Side-chain changes in a minibinder against Brevibacillus adenosylcobinamide kinase

The site on adenosylcobinamide kinase from Brevibacillus poses a problem of mixed chemistry. Hydrophobic side chains on its helices lie beside glycine- and proline-containing loops, with acidic and basic groups scattered among them. A binder has to cover the nonpolar surface while leaving nearby polar groups either a partner or access to water. The binder here is a helical miniprotein of 63 residues.

Target sequence: MVILITGGVRSGKSRFASTYAAQLGESGLFVATAIPGDAEMRERIRRHQEERAQAAFHWETAWEAYDLSGCLRRIKEQWQRESKNPVILVDCLTLWLSNWLLRHEHDQPMEKVSRRIEELTEELRDFPGTILLVSNEVGYGLVPDYLLGRQFRDLSGIMNQSVAAVSDQVFLVTAGIPLEIKSRAFHIPGRCP

Starting binder sequence: SAKANKEVFEASIKMIRIFVKLRGLPDAVAERLIKQLEEVYAKKPSGVMRFLYNFSEEYVKPN

All structures and effects described here come from computational prediction of the interface, not from measurement. Each variant is compared with the parent sequence, meaning the best design up to that point.

Y53K, in the binder's third helix, gives a large predicted loss. The parent's tyrosine rests against target M41 and I45, and with lysine in its place the binder has no reliably predicted position on the target. Lysine is narrow, flexible and charged at its tip, so it is probably a poor substitute for a broad ring over these hydrophobic side chains. Tyrosine stays.

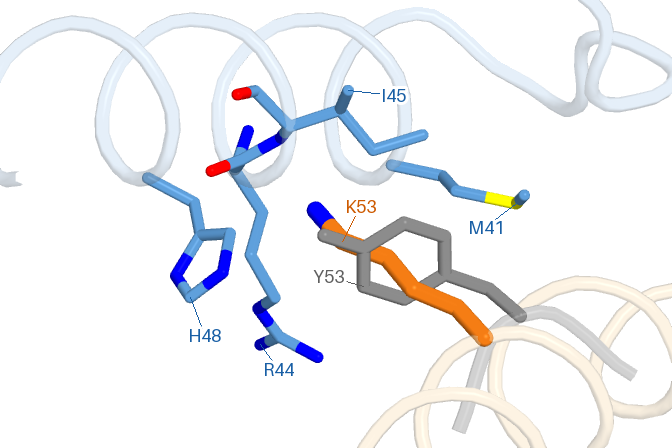
Y53K overlaid on the parent's pose near target M41, R44, I45 and H48, with the old side chain in gray, the new one in orange and target residues in blue. Here and below, any dashes link polar atoms that lie close in one sampled model; a bond that most other predictions lack is treated as absent in the text.

With F19V, in the first helix, the modelled interaction gets much weaker. Binder F19 reaches target T94, S98 and F152, whereas the valine variant yields no trustworthy arrangement of the complex. A likely reason is that valine is too short to span these residues and gives up the contact between aromatic rings. Keeping the position hydrophobic is not enough, and the change is dropped.

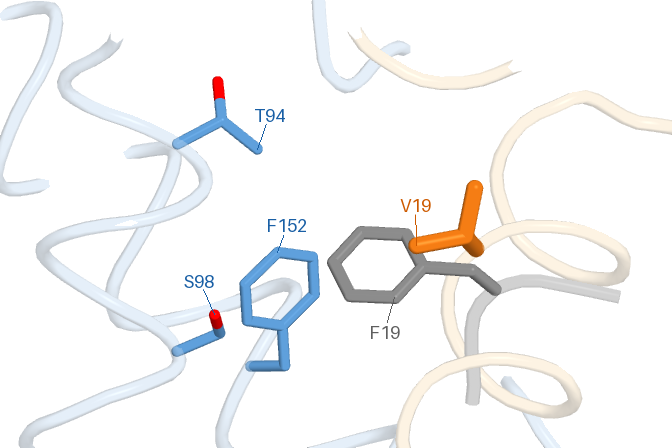
F19V shown with target T94, S98 and F152.

R17F, also in the first helix, comes out behind in the prediction. In the starting design, binder R17 is linked to target Y146 by a hydrogen bond involving the backbone. Phenylalanine leaves the binding geometry uncertain, so there are no new contacts to interpret. A rigid hydrophobic ring may suit the edge of this target loop less well than a flexible polar side chain. The parent sequence keeps arginine.

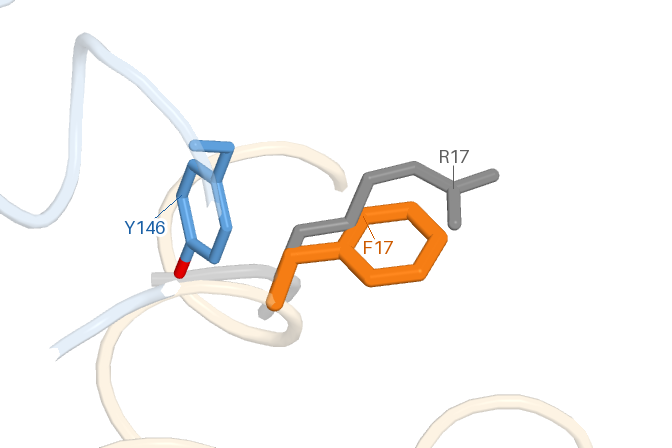
R17F beside target Y146.

A11H produces a large predicted gain. The alanine, on the first helix, only grazes target L102, while histidine lies against both L102 and target I35. The larger ring appears to fill the space between a target helix and a target loop. Contacts also form farther away: binder M15 meets target S98, binder S56 meets target L95, and binder K61 makes a salt bridge with target D91. This spread suggests that the whole binder seats more closely. A11H is carried forward into the parent sequence.

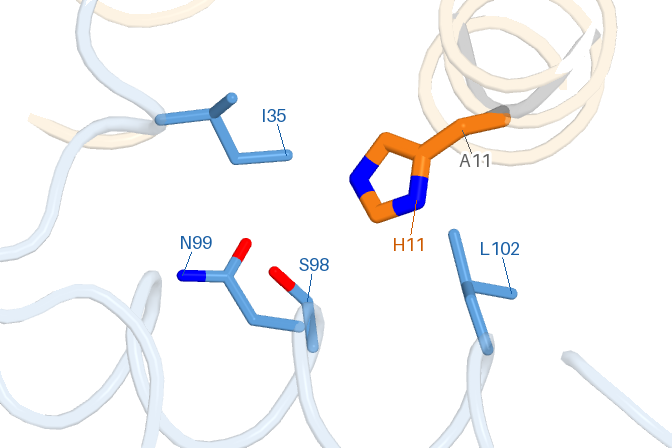
A11H among target I35, S98, N99 and L102.

N54D leaves the prediction essentially unchanged. Neither asparagine nor aspartate at this third-helix position keeps up a contact with the target. The two are similar in shape, and the added negative charge finds no steady partner, which fits the neutral result. The parent sequence retains N54.

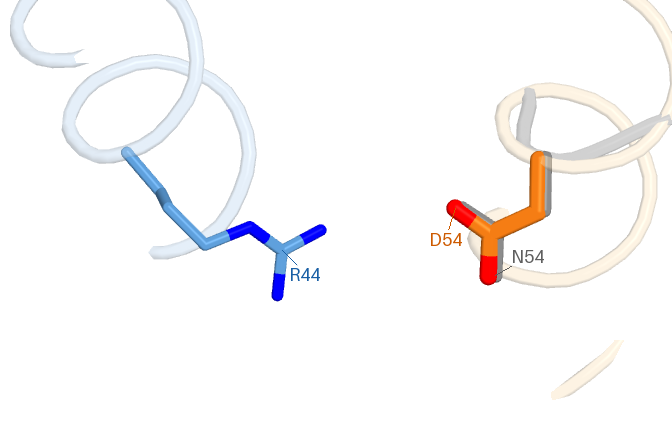
N54D shown with target R44.

R50E, a charge reversal on the third helix, is predicted to stabilize the complex. In the parent, the arginine forms a salt bridge with target E40 but also sits close to the positive charge of target R44. Glutamate pairs with R44 instead and lies against target M41, while binder Y53 gains contact with target A34 and W63. Turning a repulsion into an attraction, together with the added packing, seems to outweigh giving up the earlier salt bridge. The parent sequence becomes A11H+R50E.

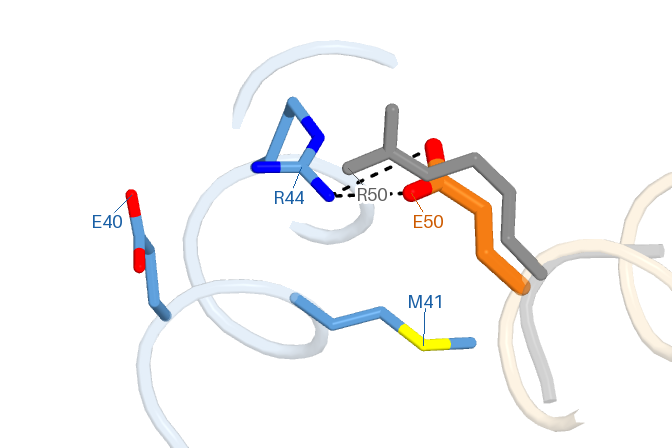
R50E with target E40, M41 and R44.

K14I falls far behind this parent in the prediction. On the first helix, lysine does two jobs: it packs against target L102 and E105, and its amino group forms a salt bridge with E105. Isoleucine touches target L102 and L148 but offers the glutamate no charge. Binder H11 and L52 also both lose target I35, and binder N63 loses its hydrogen bond to the backbone of target R15. New contacts, including a salt bridge from binder E57 to target R52, do not compensate. The missing charge pair and the wider shift may both contribute, and lysine is kept.

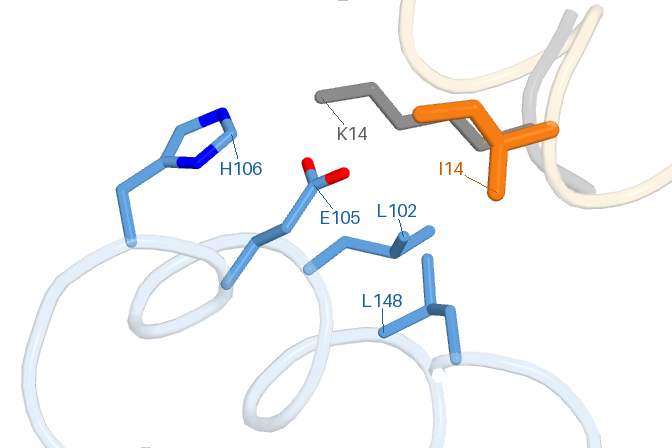
K14I near target L102, E105, H106 and L148.

L52I is predicted to destabilize the complex severely. Leucine reaches from the third helix to target I35, but its isomer makes no lasting target contact. The first helix is affected too, as binder M15 comes away from target S98 and L102 and binder I18 from target Y146, although binder H11 gains a hydrogen bond to target N99. Moving the branch next to the backbone may alter how the binder's helices sit together and meet the target. The change is not kept.

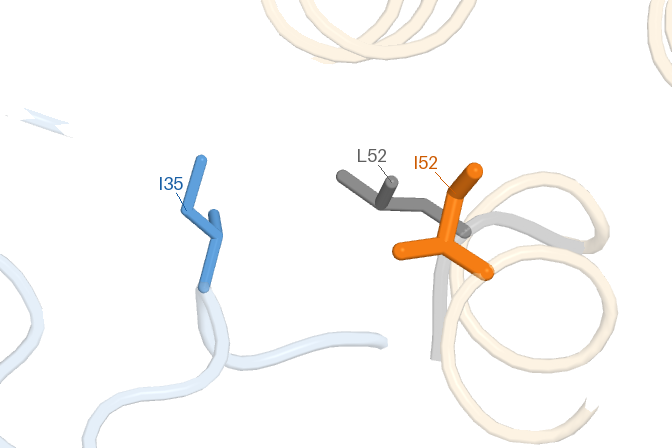
L52I next to target I35.

A large predicted loss also follows S56V. Both serine and valine touch target L95 from the third helix, so that contact does not explain the result. The differences lie along the helix: binder M49 trades target G37 for I35, binder L52 loses target I35, and binder Y53 loses target A34. One reading is that space here is tight and the branched valine nudges the helix out of position. Serine remains.

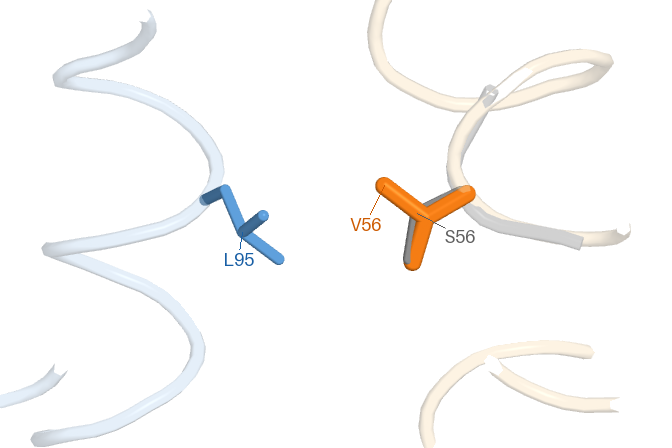
S56V next to target L95.

L22V makes the modelled interaction far weaker. Leucine on the first helix contacts target P144 and F152, and with valine the binder can no longer be placed with confidence. Valine is a carbon shorter and less favorable in a helix, so it plausibly fails to reach across the proline and the aromatic ring. The parent sequence keeps leucine.

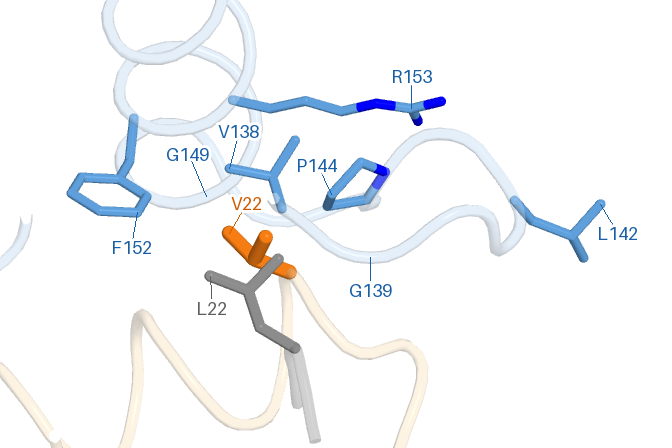
L22V with surrounding target residues, including L142, P144, F152 and R153.

K14R comes out behind in the prediction, though by less than isoleucine does at the same position. Arginine preserves the salt bridge with target E105 and the contact with target L102, but lacks lysine's packing against E105. At the binder's tail, N63 gains contact with target R10 and loses its hydrogen bond to the backbone of target R15. Taken together, the changes at position 14 suggest that positive charge matters and that lysine's slimmer end fits better than a flat guanidinium group. Lysine stays.

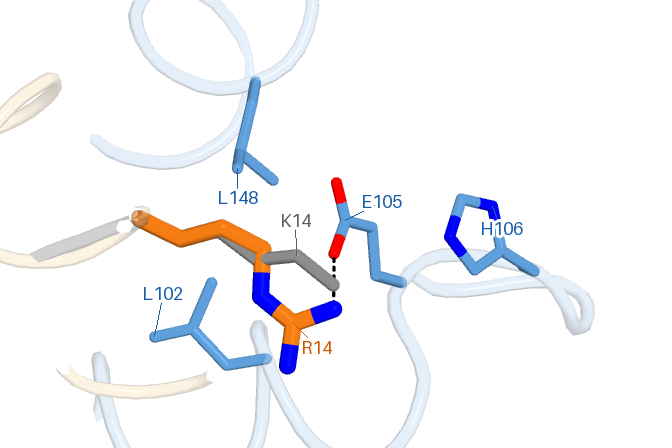
K14R near target L102, E105, H106 and L148.

For K21Y, the result is a large predicted loss. The parent's lysine, on the first helix, lies against target P144, while the tyrosine variant has no dependable docked structure. Aromatic rings often pack well on proline, but this one may be too bulky for the space beside the loop. Without a clear structure that explanation is tentative, and the change is set aside.

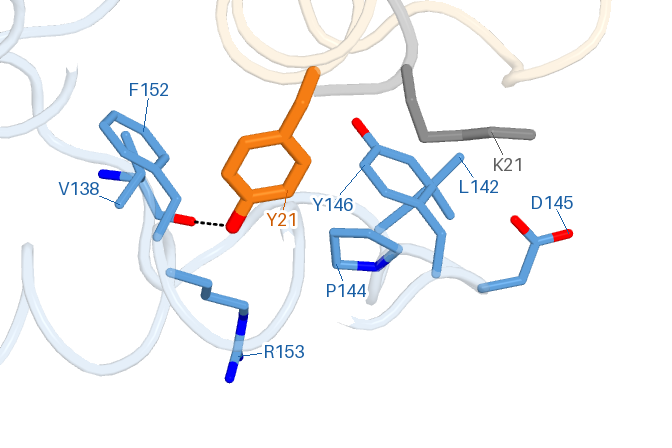
K21Y with nearby target residues, including P144, D145, Y146 and F152.

H11L weakens the modelled interaction. Leucine touches the same target residues as histidine, I35 and L102, yet binder L52 loses its contact with I35 and binder K61 loses its salt bridge with target D91. Reaching these hydrophobic neighbors therefore seems to be only part of what histidine provides. Its flat shape or its polarity may help seat the rest of the binder, though the contacts cannot distinguish the two. Histidine is retained.

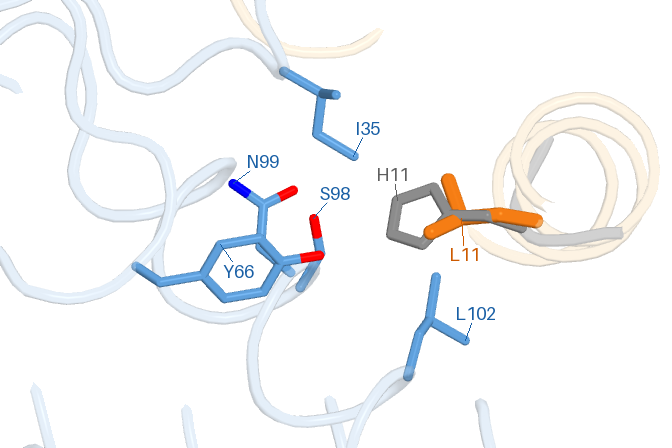
H11L among target I35, Y66, S98, N99 and L102.

K21H is about level with the parent in the prediction. Histidine maintains the contact with target P144. Binder V60 loses target T94 and binder N63 loses its hydrogen bond to the backbone of target R15, with no clear overall cost. Position 21 thus appears to accept a small polar ring, but with no predicted advantage the parent sequence is left as it is.

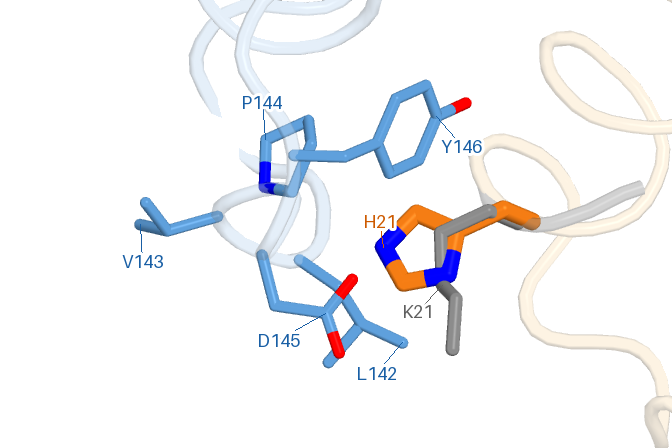
K21H beside the target stretch from L142 to Y146.

With K21I, the design drops far behind in the prediction. Where lysine leans on target P144, isoleucine leaves the placement of the whole binder unresolved. Large size alone cannot account for both this result and the tyrosine one. The position may prefer a polar side chain, and isoleucine's branching near the backbone could add a steric cost. The change is not adopted.

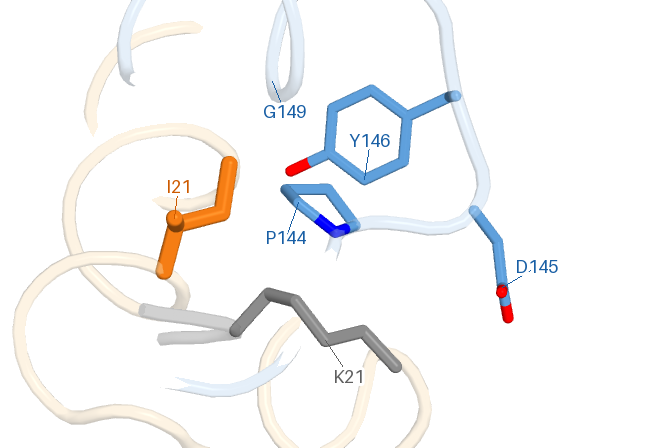
K21I with target P144, D145, Y146 and G149.

M49Y, on the third helix, makes the modelled interaction stronger. Methionine touches target G37 and M41, and tyrosine keeps both while extending to target I35 and P36. A flat ring is well suited to lying along a proline and the exposed backbone of a glycine, so broader coverage of this loop is the likely source of the gain. The change is carried forward, making the parent sequence A11H+M49Y+R50E.

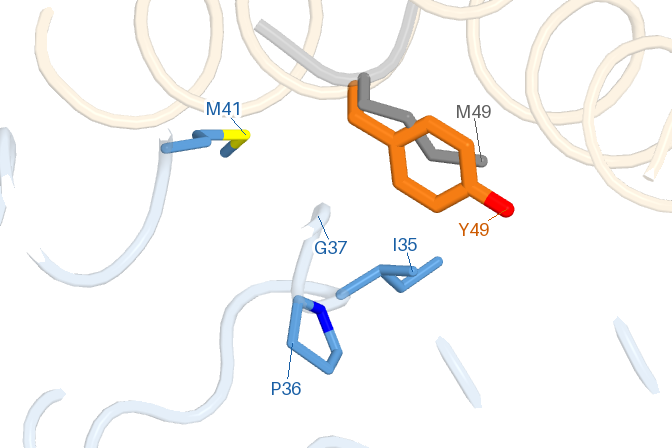
M49Y with target I35, P36, G37 and M41.

K21N makes no appreciable difference to the prediction. In the current parent, lysine touches target P144 and also forms a salt bridge with target D145. Asparagine gives up that bridge, keeps P144 and adds contact with target Y146, while binder P62 gains a hydrogen bond between its backbone and that of target R10. These exchanges appear to balance, which supports the view that polarity matters more than positive charge at position 21. The parent sequence keeps lysine.

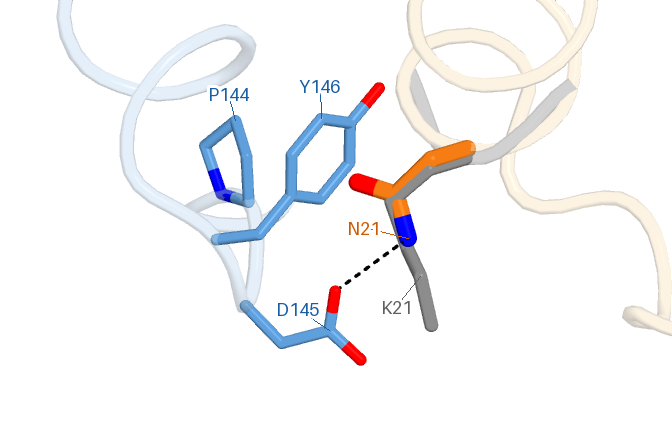
K21N beside target P144, D145 and Y146.

The best design overall is A11H+M49Y+R50E. It comes out far ahead of the starting sequence in the prediction, and its interface is modelled with confidence.

Final binder sequence: SAKANKEVFEHSIKMIRIFVKLRGLPDAVAERLIKQLEEVYAKKPSGVYEFLYNFSEEYVKPN

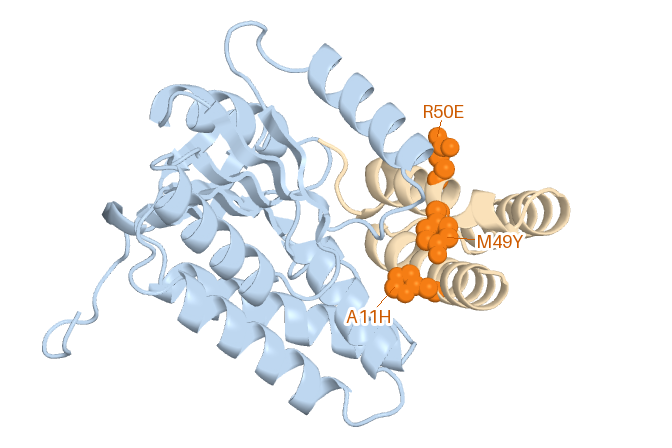
The whole final complex, with the target in pale blue, the binder in pale orange and the changed binder side chains H11, Y49 and E50 as orange spheres.

On the binder's first helix, the predictions favor hydrophobic side chains with enough reach: F19 against target T94, S98 and F152, and L22 against target P144 and F152. Histidine is the preferred residue among those tried at binder position 11, where it spans target I35 and L102. Lysine suits position 14, opposite target E105, and arginine fares better than phenylalanine at position 17. Position 21 accepts lysine, histidine or asparagine, but not tyrosine or isoleucine.

On the third helix, the predictions favor tyrosine at positions 49 and 53, covering the target loop from A34 to G37 and the helix bearing M41 and I45. They also favor glutamate at position 50 to pair with target R44, leucine at 52 to reach target I35, and a small serine at 56 against target L95. Position 54 takes asparagine or aspartate about equally. Binder M15, I18 and V60 add further packing, and the binder's tail from K61 to N63 engages target D91 and the stretch from V9 to R15, but no variant tests these positions.

The changes to avoid, by these predictions, are shortening the hydrophobic anchors, replacing binder Y53 with lysine, placing positive charge beside target R44 and removing the partner of target E105. Valine and isoleucine deserve particular caution, since they bring large predicted losses at binder positions 14, 19, 21, 22, 52 and 56, even where the change looks conservative.